The target was a phosphocarrier protein of the HPr family from Eubacteriales.

Target sequence: MKEEVNGMSKKEIIVSNVSEEHNNPIAELVQVACRFDSEIILESDNRRINAKSIMGIMAFNPSKGMTVNIEANGEDEQEALVAMEKFLVCE

Starting antibody Fv, with heavy (HC) and light (LC) chains each numbered sequentially: VH: QITLKESGPTLVKPTQTLTLTCTFSGFSLNTVDLGISWIRQPPGKALEWLASITYADVTTNNPSLKSRLTVTKDTSKNQVVLTMTNMDPVDTATYYCARILVIRPYGDIFDVWGQGTLVTVSS VL: DIQMTQSPSSLSTSVGDRVTITCRASQGIYKQLAWYQQKPGKAPKLLIYAASRLQSGVASRFSGSGSGTDFTFTISSLQPEDVATYFCQQLFSYPATFGQGTKLEIK

Predicted complex (target, then binder):
């Protein structure tokens, strides 16, 4: 489900089996985020982190079954949101 | 006025353990999106990242050295401690601590560095 | 690990000249590159982050450009106080890695 709220795009997803489907899921997720100029935030259980931050993604540790809100804000926010979701749900 | 300062021994014998302390002011590691990194520079050579610790207590060590490195923090004292085991003359370097800051929308940077401390490893 | 290859290793030029230093990453790092100035006996000073963003308090004669694997650092008009070693650094992937540096001198 995708929603736009006041100049940003956001979506809630459940992380799929990223450790099985991706060789280095932490590094690869940061690489996906870095393709876009938009600010990209991942949120789970009151923790909010910058998806382009290696320090942040390691602390966040997205894992199978985790409920994550993806927020993107910028000119390419729609493309960023789609790419981040695709990675995390392993599509 | 953010400052960081490295302290510890300046001379260490081979096989000994080095303990360095980074004391900082002007920020707290309780603040989201901050961390401390240790970086060293052998004389006349490139900088080498050693390890980092974040506000969320996540530590990351350089894989080439990871079994030798331990980083801990004491947020109440504004200190981060690096412990490096089994020192060797090749570990002679100036050791720096630096603040990690997450800059939106771009990611991590090392925005402020300490003055550094030279550690010589010699018989 | 991502290797950062810097060129040239040293450079001698005149006050007022334009200085260009390049940095190449062994794989794509998008815009996750910083430039530092290090004077003898001193810590590195951050000049440029995100390939092209000027750090607060840094003179406007310093600039950076590039994306992907190829990056350029420029001093538009060299000043005497710019004598230093300059490093690029990536923090796209751990371990963070640094270029070997470019020593800049004045003729």
């Amino acid at each position: 489900m995708k929603e736009e709220v006041n100049g940003m795009s956001k979506k809630e997803i459940i992380v799929s089996n990223v450790s099985e489907e991706h060789n280095n899921p932490i590094a690869e997720l940061v690489q996906v985020a870095c393709r876009f100029d938009s600010e990209i935030i991942l949120e789970s259980d009151n923790r909010r982190i910058n998806a382009k931050s290696i320090m942040g993604i390691m602390a966040f540790n997205p894992s199978k079954g985790m409920t994550v809100n993806i927020e993107a804000n910028g000119e390419d926010e729609q493309e960023a949101l789609v790419a981040m979701e695709k990675f995390l749900v392993c599509e | 006025q953010i400052t960081l300062k490295e302290s510890g021994p300046t001379l260490v014998k081979p096989t000994q353990t080095l303990t360095l302390t980074c004391t900082f002011s002007g920020f707290s590691l309780n603040t989201v999106d901050l961390g401390i990194s240790w970086i060293r520079q052998p004389p006349g050579k490139a900088l080498e990242w050693l390890a980092s610790i974040t506000y969320a207590d996540v530590t990351t060590n350089n894989p080439s050295l990871k079994s030798r490195l331990t980083v801990t923090k004491d947020t109440s004292k504004n200190q981060v401690v690096l412990t490096m085991t089994n020192m060797d003359p090749v570990d002679t370097a100036t050791y720096y601590c630096a603040r990690i800051l997450v800059i939106r929308p771009y990611g991590d940077i090392f925005d402020v560095w300490g003055q550094g401390t030279l550690v010589t490893v010699s018989s | 690990d991502i290797q950062m290859t810097q060129s040239p290793s040293s450079l001698s030029t005149s006050v007022g000249d334009r200085v260009t230093i390049t940095c190449r990453a062994s794989q794509g790092i998008y815009k996750q590159l910083a430039w530092y100035q290090q004077k003898p006996g001193k810590a590195p000073k951050l000049l440029i982050y995100a390939a092209s963003r000027l750090q607060s308090g840094v003179a406007s004669r310093f600039s950076g450009s590039g994306s992907g694997t190829d990056f350029t650092f420029t001093i538009s008009s060299l000043q005497p106080e710019d004598v230093a070693t300059y490093f690029c650094q990536q923090l796209f992937s751990y371990p963070a890695t640094f270029g070997q540096g470019t020593k800049l001198e004045i003729k």

Every structure and binding verdict here came from computation, not measurement.

## Candidate 1: LC 93

The LC p.Ser93Leu variant was predicted to be far better able to bind the target than the start. In CDR-L3, serine had only grazed target Ile54, whereas leucine rested against Ala27, probably a better match for that nonpolar helical spot. Neighboring LC Leu91 and Phe92 also gained packing, although HC CDR-H3 gave up some contact. This became the working design.

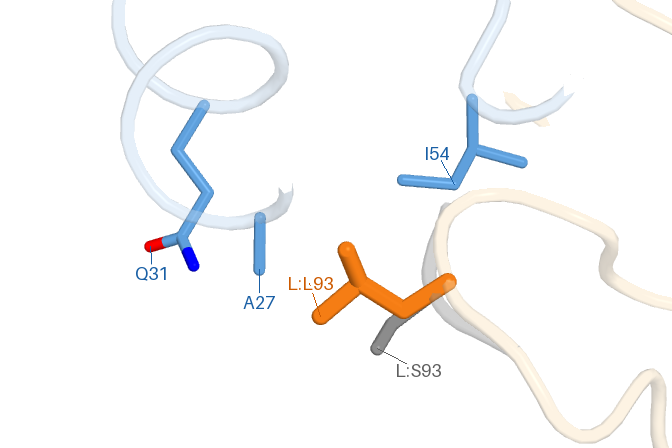
LC p.Ser93Leu, with the old side chain gray, the new one orange, and target Ala27, Gln31 and Ile54 blue. Dashes in these pictures mark polar contacts in a single prediction; the text counts only contacts that most of the models share.

## Candidate 2: HC 34

In this model, HC p.Leu34Phe appeared to leave binding no better or worse. Either CDR-H1 side chain only brushed target Met55, and new packing elsewhere brought no evident benefit. Leucine stayed.

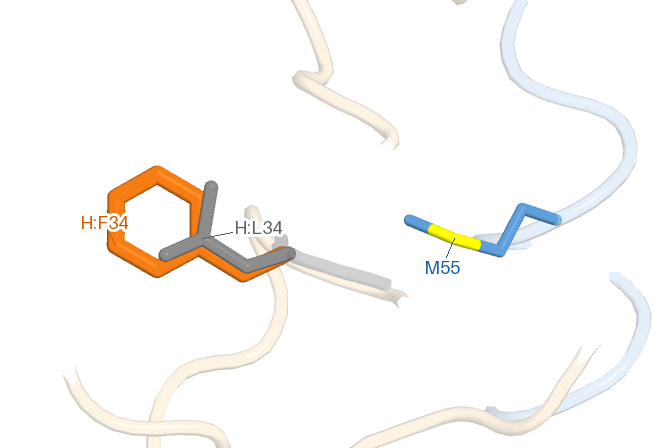
HC p.Leu34Phe beside target Met55.

## Candidate 3: LC 30

Per the model, LC p.Tyr30Arg probably lowered affinity sharply. The CDR-L1 tyrosine had lain against target Cys34 and Arg35, and the variant could not be placed reliably. Losing the ring and bringing a positive charge near Arg35 may both have hurt.

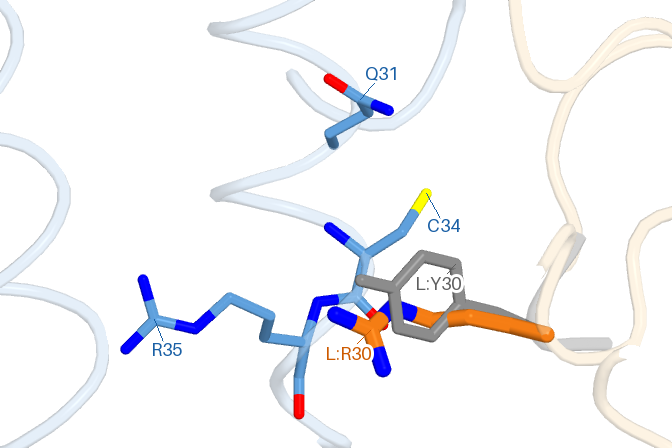
LC p.Tyr30Arg with target Gln31, Cys34 and Arg35.

## Candidate 4: HC 107

The HC p.Gly107Glu variant was predicted to be far less able to bind. Both residues merely skimmed target Asn50 and Lys52, so the contacts did not explain the drop. CDR-H3 may need glycine's backbone freedom here.

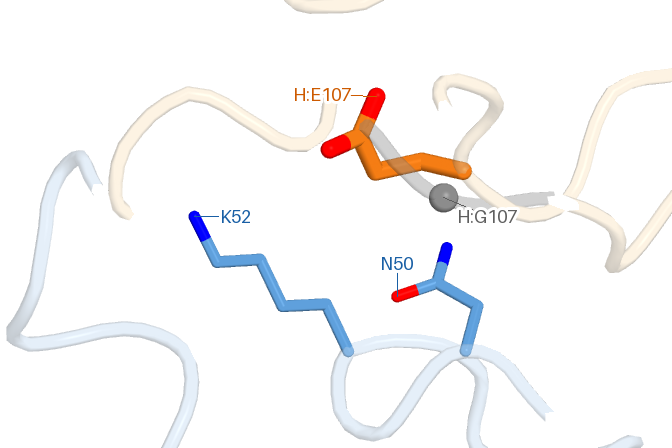
HC p.Gly107Glu near target Asn50 and Lys52.

## Candidate 5: LC 92

In this model, LC p.Phe92Glu appeared to leave binding about the same. Glutamate kept target Cys34 but lost Val30 and Gln31. LC Tyr30 and Leu93 picked up target Gln31, perhaps compensating. The substitution was not kept.

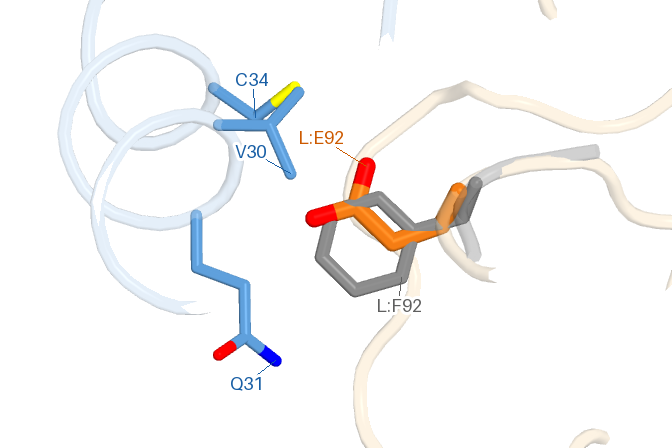
LC p.Phe92Glu with target Val30, Gln31 and Cys34.

## Candidate 6: HC 102

Per the model, HC p.Val102Ser probably boosted affinity. The CDR-H3 valine had pressed against target Asn50 and Ser53, while serine hydrogen-bonded to Asn50, suggesting that this polar patch preferred a hydroxyl. HC Arg104 also traded its salt bridge with target Glu39 for contact with Asn50 and a hydrogen bond to the Arg48 backbone. Serine joined the working design.

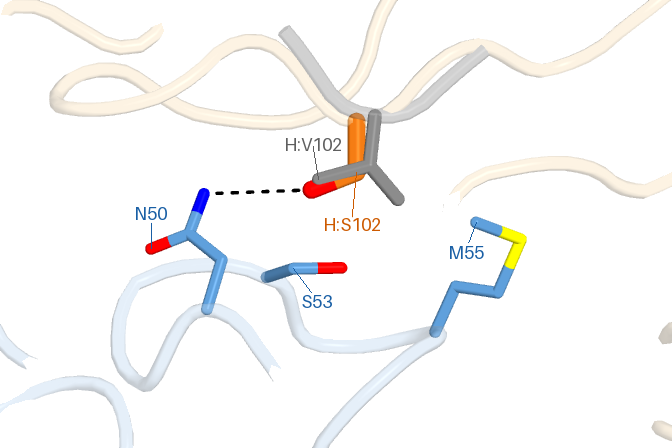
HC p.Val102Ser with target Asn50, Ser53 and Met55.

## Candidate 7: HC 32 and LC 92

The HC p.Val32Tyr + LC p.Phe92Leu variant was predicted to be better able to bind. In CDR-H1, tyrosine kept valine's contact with target Ile49 and also reached Arg47 and Ala59. The CDR-L3 leucine held target Gln31 and Cys34 but let go of Val30. This comparison could not divide the credit, and both were carried forward.

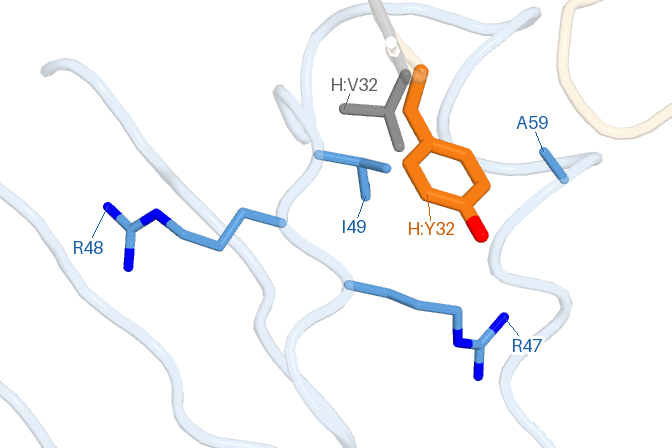
HC p.Val32Tyr with target Arg47, Arg48, Ile49 and Ala59.

## Candidate 8: LC 92

In this model, LC p.Leu92Ser appeared to leave the antibody worse at binding. Serine hydrogen-bonded to target Gln31 but gave up leucine's packing against Gln31 and Cys34. Since glutamate had been tolerated earlier, short reach seemed a likelier cause than polarity.

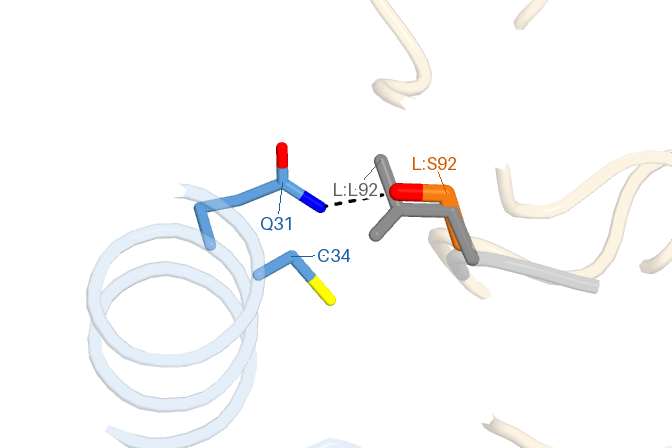
LC p.Leu92Ser beside target Gln31 and Cys34.

## Candidate 9: HC 107

Per the model, HC p.Gly107Glu probably lowered affinity in the updated working design. Glutamate scarcely met target Lys52. HC Arg104 regained its salt bridge with target Glu39 but stopped packing there, and HC Pro105 lost its backbone hydrogen bond to target Lys52, consistent with a disturbed loop.

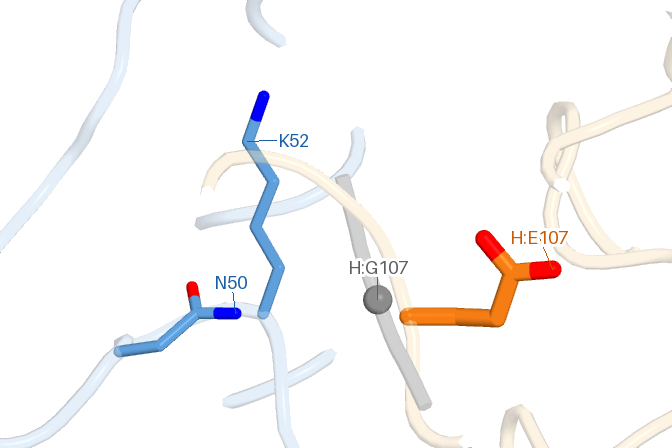
HC p.Gly107Glu with target Asn50 and Lys52.

## Candidate 10: HC 56 and LC 94

The HC p.Ala56Asp + LC p.Tyr94Phe variant was predicted to bind about equally well. The CDR-H2 position stayed at the fringe of target Ala59, and phenylalanine covered target Ile54, Met55 and Met58 as tyrosine had. That hydrophobic patch apparently had little need of the hydroxyl. Neither substitution was kept.

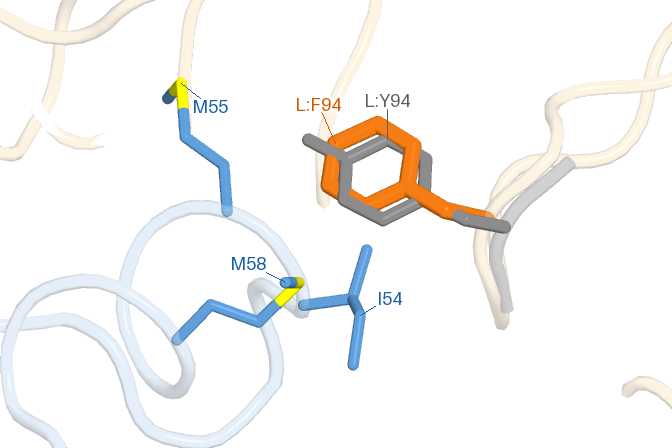
LC p.Tyr94Phe with target Ile54, Met55 and Met58.

## Candidate 11: HC 35 and 58

In this model, HC p.Gly35Gln + p.Val58Tyr appeared to weaken binding. The CDR-H1 glutamine packed against target Met55, and the CDR-H2 tyrosine met target Met58 instead of Ala59. However, HC Asp108 lost its hydrogen bonds to the target's Ile54 and Met55 backbone, and HC Tyr106 its backbone bond to target Asn50. Added bulk at either site may have displaced CDR-H3.

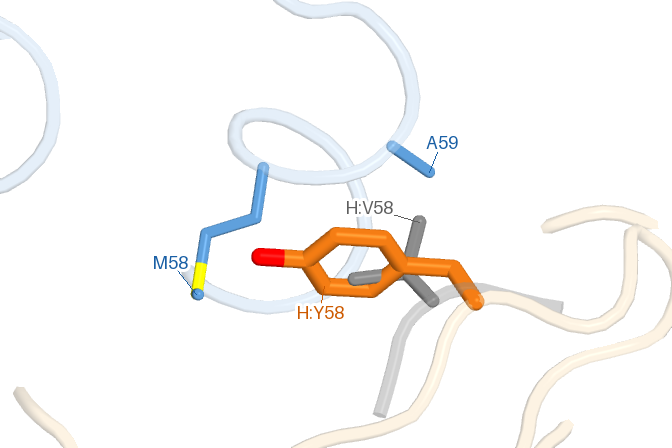
HC p.Val58Tyr with target Met58 and Ala59.

## Candidate 12: HC 104 and 108

Per the model, HC p.Arg104Leu + p.Asp108Tyr probably lowered affinity greatly. Arginine had lain against target Glu39, Ile41 and Asn50, while aspartate had hydrogen-bonded to Ser53 and the backbone of Ile54 and Met55. A carboxylate suits the exposed amides at the start of a helix, so its loss was a plausible cause. Still, no trustworthy pose emerged, and neither substitution was tested alone.

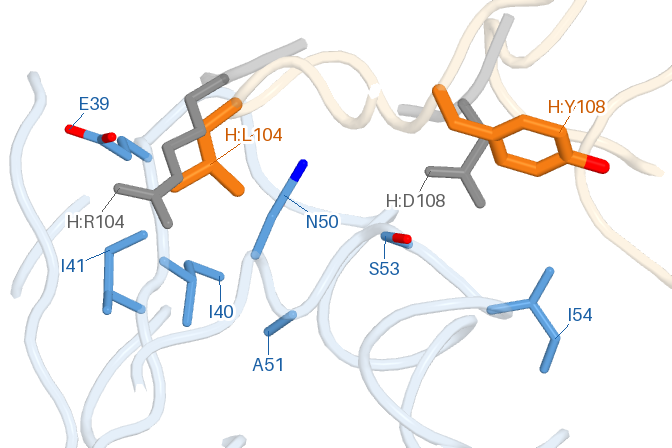
HC p.Arg104Leu + p.Asp108Tyr laid onto the earlier design's pose, with target residues including Glu39, Ile41, Asn50, Ser53 and Ile54.

## Candidate 13: LC 92

The LC p.Leu92Ile variant was predicted to be just as able to bind. Isoleucine, similar in size and hydrophobicity, covered the same target Gln31 and Cys34. Leucine stayed.

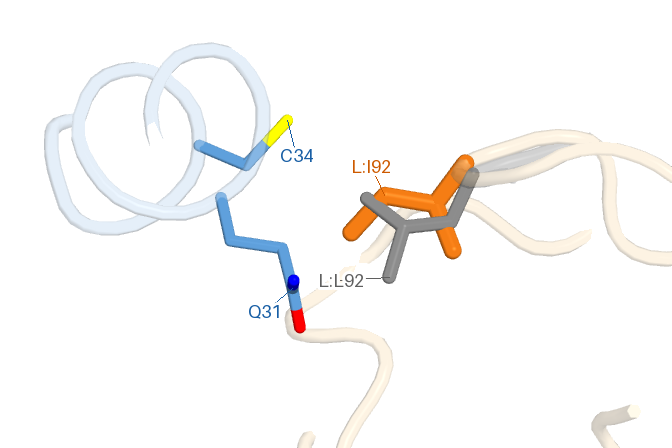
LC p.Leu92Ile beside target Gln31 and Cys34.

## Candidate 14: HC 103

In this model, HC p.Ile103Glu appeared to make little difference to binding. Both side chains hardly reached target Asn50, which may be why this CDR-H3 position accepted a charge. The working design was unchanged.

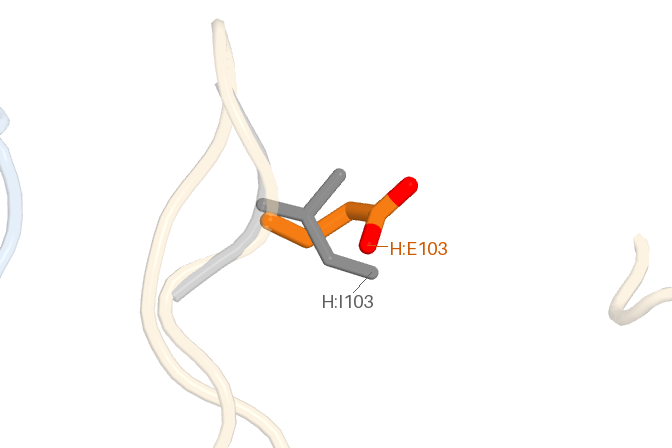
HC p.Ile103Glu, with no target residue near enough to draw.

## Candidate 15: HC 32 and 54

Per the model, HC p.Tyr32Pro + p.Thr54Asn probably did not alter affinity. Proline lost tyrosine's contacts, while asparagine sat against target Met55 as threonine had. In CDR-H2, HC Tyr55 and Ala56 took over target Ala59 from HC Val58. The pair was not retained.

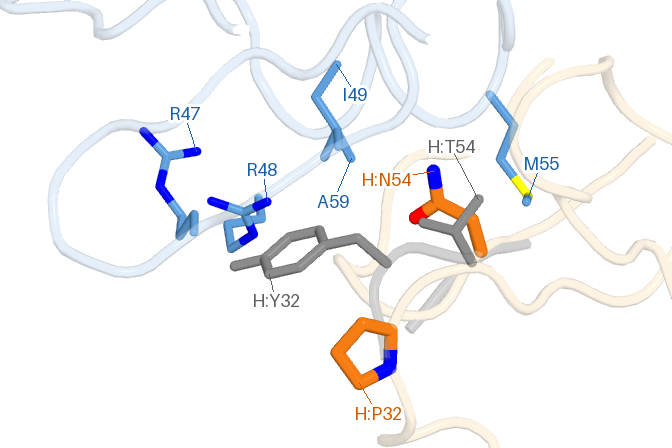
HC p.Tyr32Pro + p.Thr54Asn with target Arg47, Arg48, Ile49, Met55 and Ala59.

## Candidate 16: LC 91

The LC p.Leu91Tyr variant was predicted to be much less able to bind. The CDR-L3 leucine had nestled against target Ile54. The variant gave no dependable pose, so crowding by the larger ring remained only a plausible explanation.

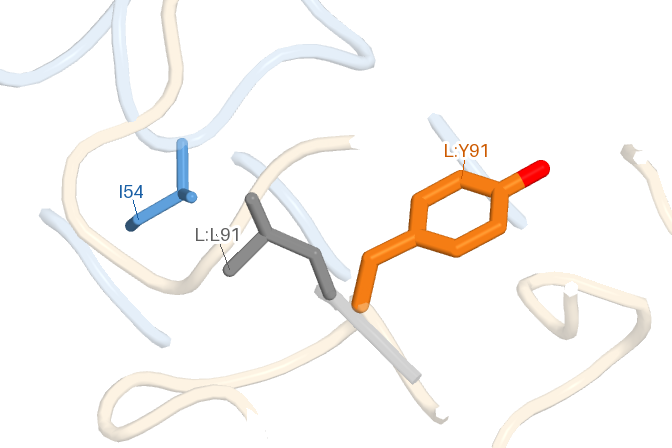
LC p.Leu91Tyr laid onto the earlier design's pose, beside target Ile54.

## Candidate 17: HC 32 and 34

In this model, HC p.Tyr32Ala + p.Leu34Met appeared to leave binding no better or worse. Alanine only brushed target Ile49 and Met55, and methionine was as marginal at Met55 as leucine. Tyrosine's broader packing again looked dispensable, though neither substitution was adopted.

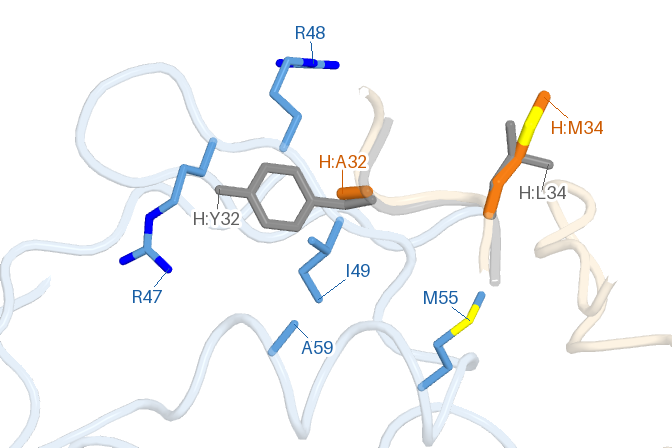
HC p.Tyr32Ala + p.Leu34Met with target Arg47, Arg48, Ile49, Met55 and Ala59.

## Candidate 18: HC 32

Per the model, HC p.Tyr32Pro alone probably left affinity unchanged. Packing against target Arg47, Ile49 and Ala59 vanished at no evident cost. This hinted that candidate 7 owed more to LC Leu92, although that substitution was never made by itself. Tyrosine stayed.

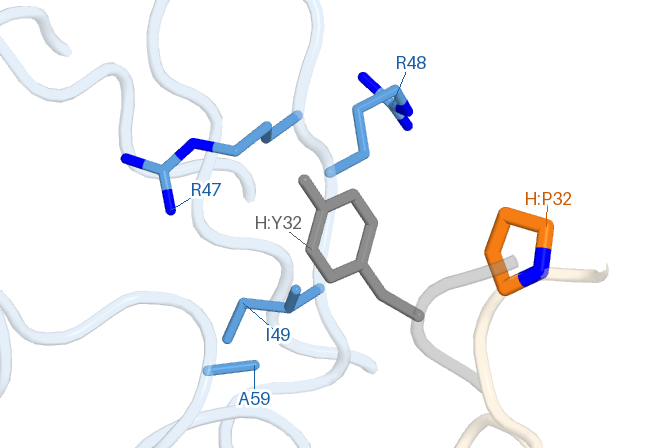
HC p.Tyr32Pro with target Arg47, Arg48, Ile49 and Ala59.

## The overall best design

Candidate 7 remained the working design, carrying HC p.Val32Tyr + p.Val102Ser and LC p.Phe92Leu + p.Ser93Leu. It was predicted to bind far better than the start, with a confidently modelled interface.

Final sequence: VH: QITLKESGPTLVKPTQTLTLTCTFSGFSLNTYDLGISWIRQPPGKALEWLASITYADVTTNNPSLKSRLTVTKDTSKNQVVLTMTNMDPVDTATYYCARILSIRPYGDIFDVWGQGTLVTVSS VL: DIQMTQSPSSLSTSVGDRVTITCRASQGIYKQLAWYQQKPGKAPKLLIYAASRLQSGVASRFSGSGSGTDFTFTISSLQPEDVATYFCQQLLLYPATFGQGTKLEIK

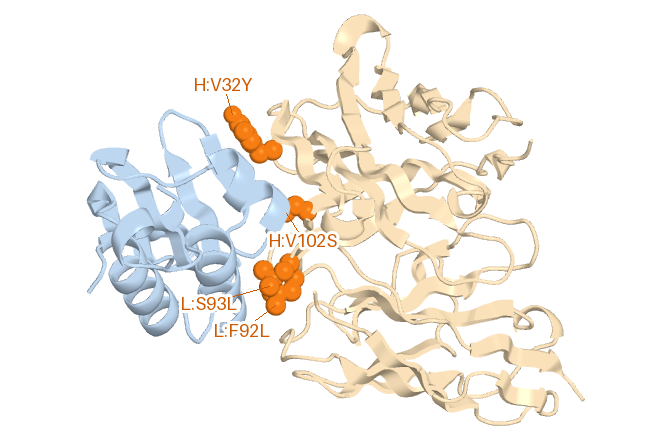
The whole final complex, with the target pale blue, the binder pale orange and side chains that differ from the start as orange spheres.

## What the predictions favored

On the light chain, the predictions favored nonpolar packing against the target's helices: LC Leu93 on Ala27, LC Tyr30 on Cys34 and Arg35, and LC Leu91 on Ile54. Leucine or isoleucine served at LC 92, where reaching target Cys34 seemed to matter, and either tyrosine or phenylalanine served at LC 94.

In HC CDR-H3, they favored small residues and hydrogen bonds: Ser102 facing target Asn50, glycine at 107, and probably Asp108 at the helix beginning with target Ile54. HC 32, 34 and 103 tolerated the replacements tried.

They disfavored arginine at LC 30, tyrosine at LC 91, serine at LC 92 and glutamate at HC 107, as well as enlarging HC 35 and 58 together or replacing HC Arg104 and Asp108 together with leucine and tyrosine.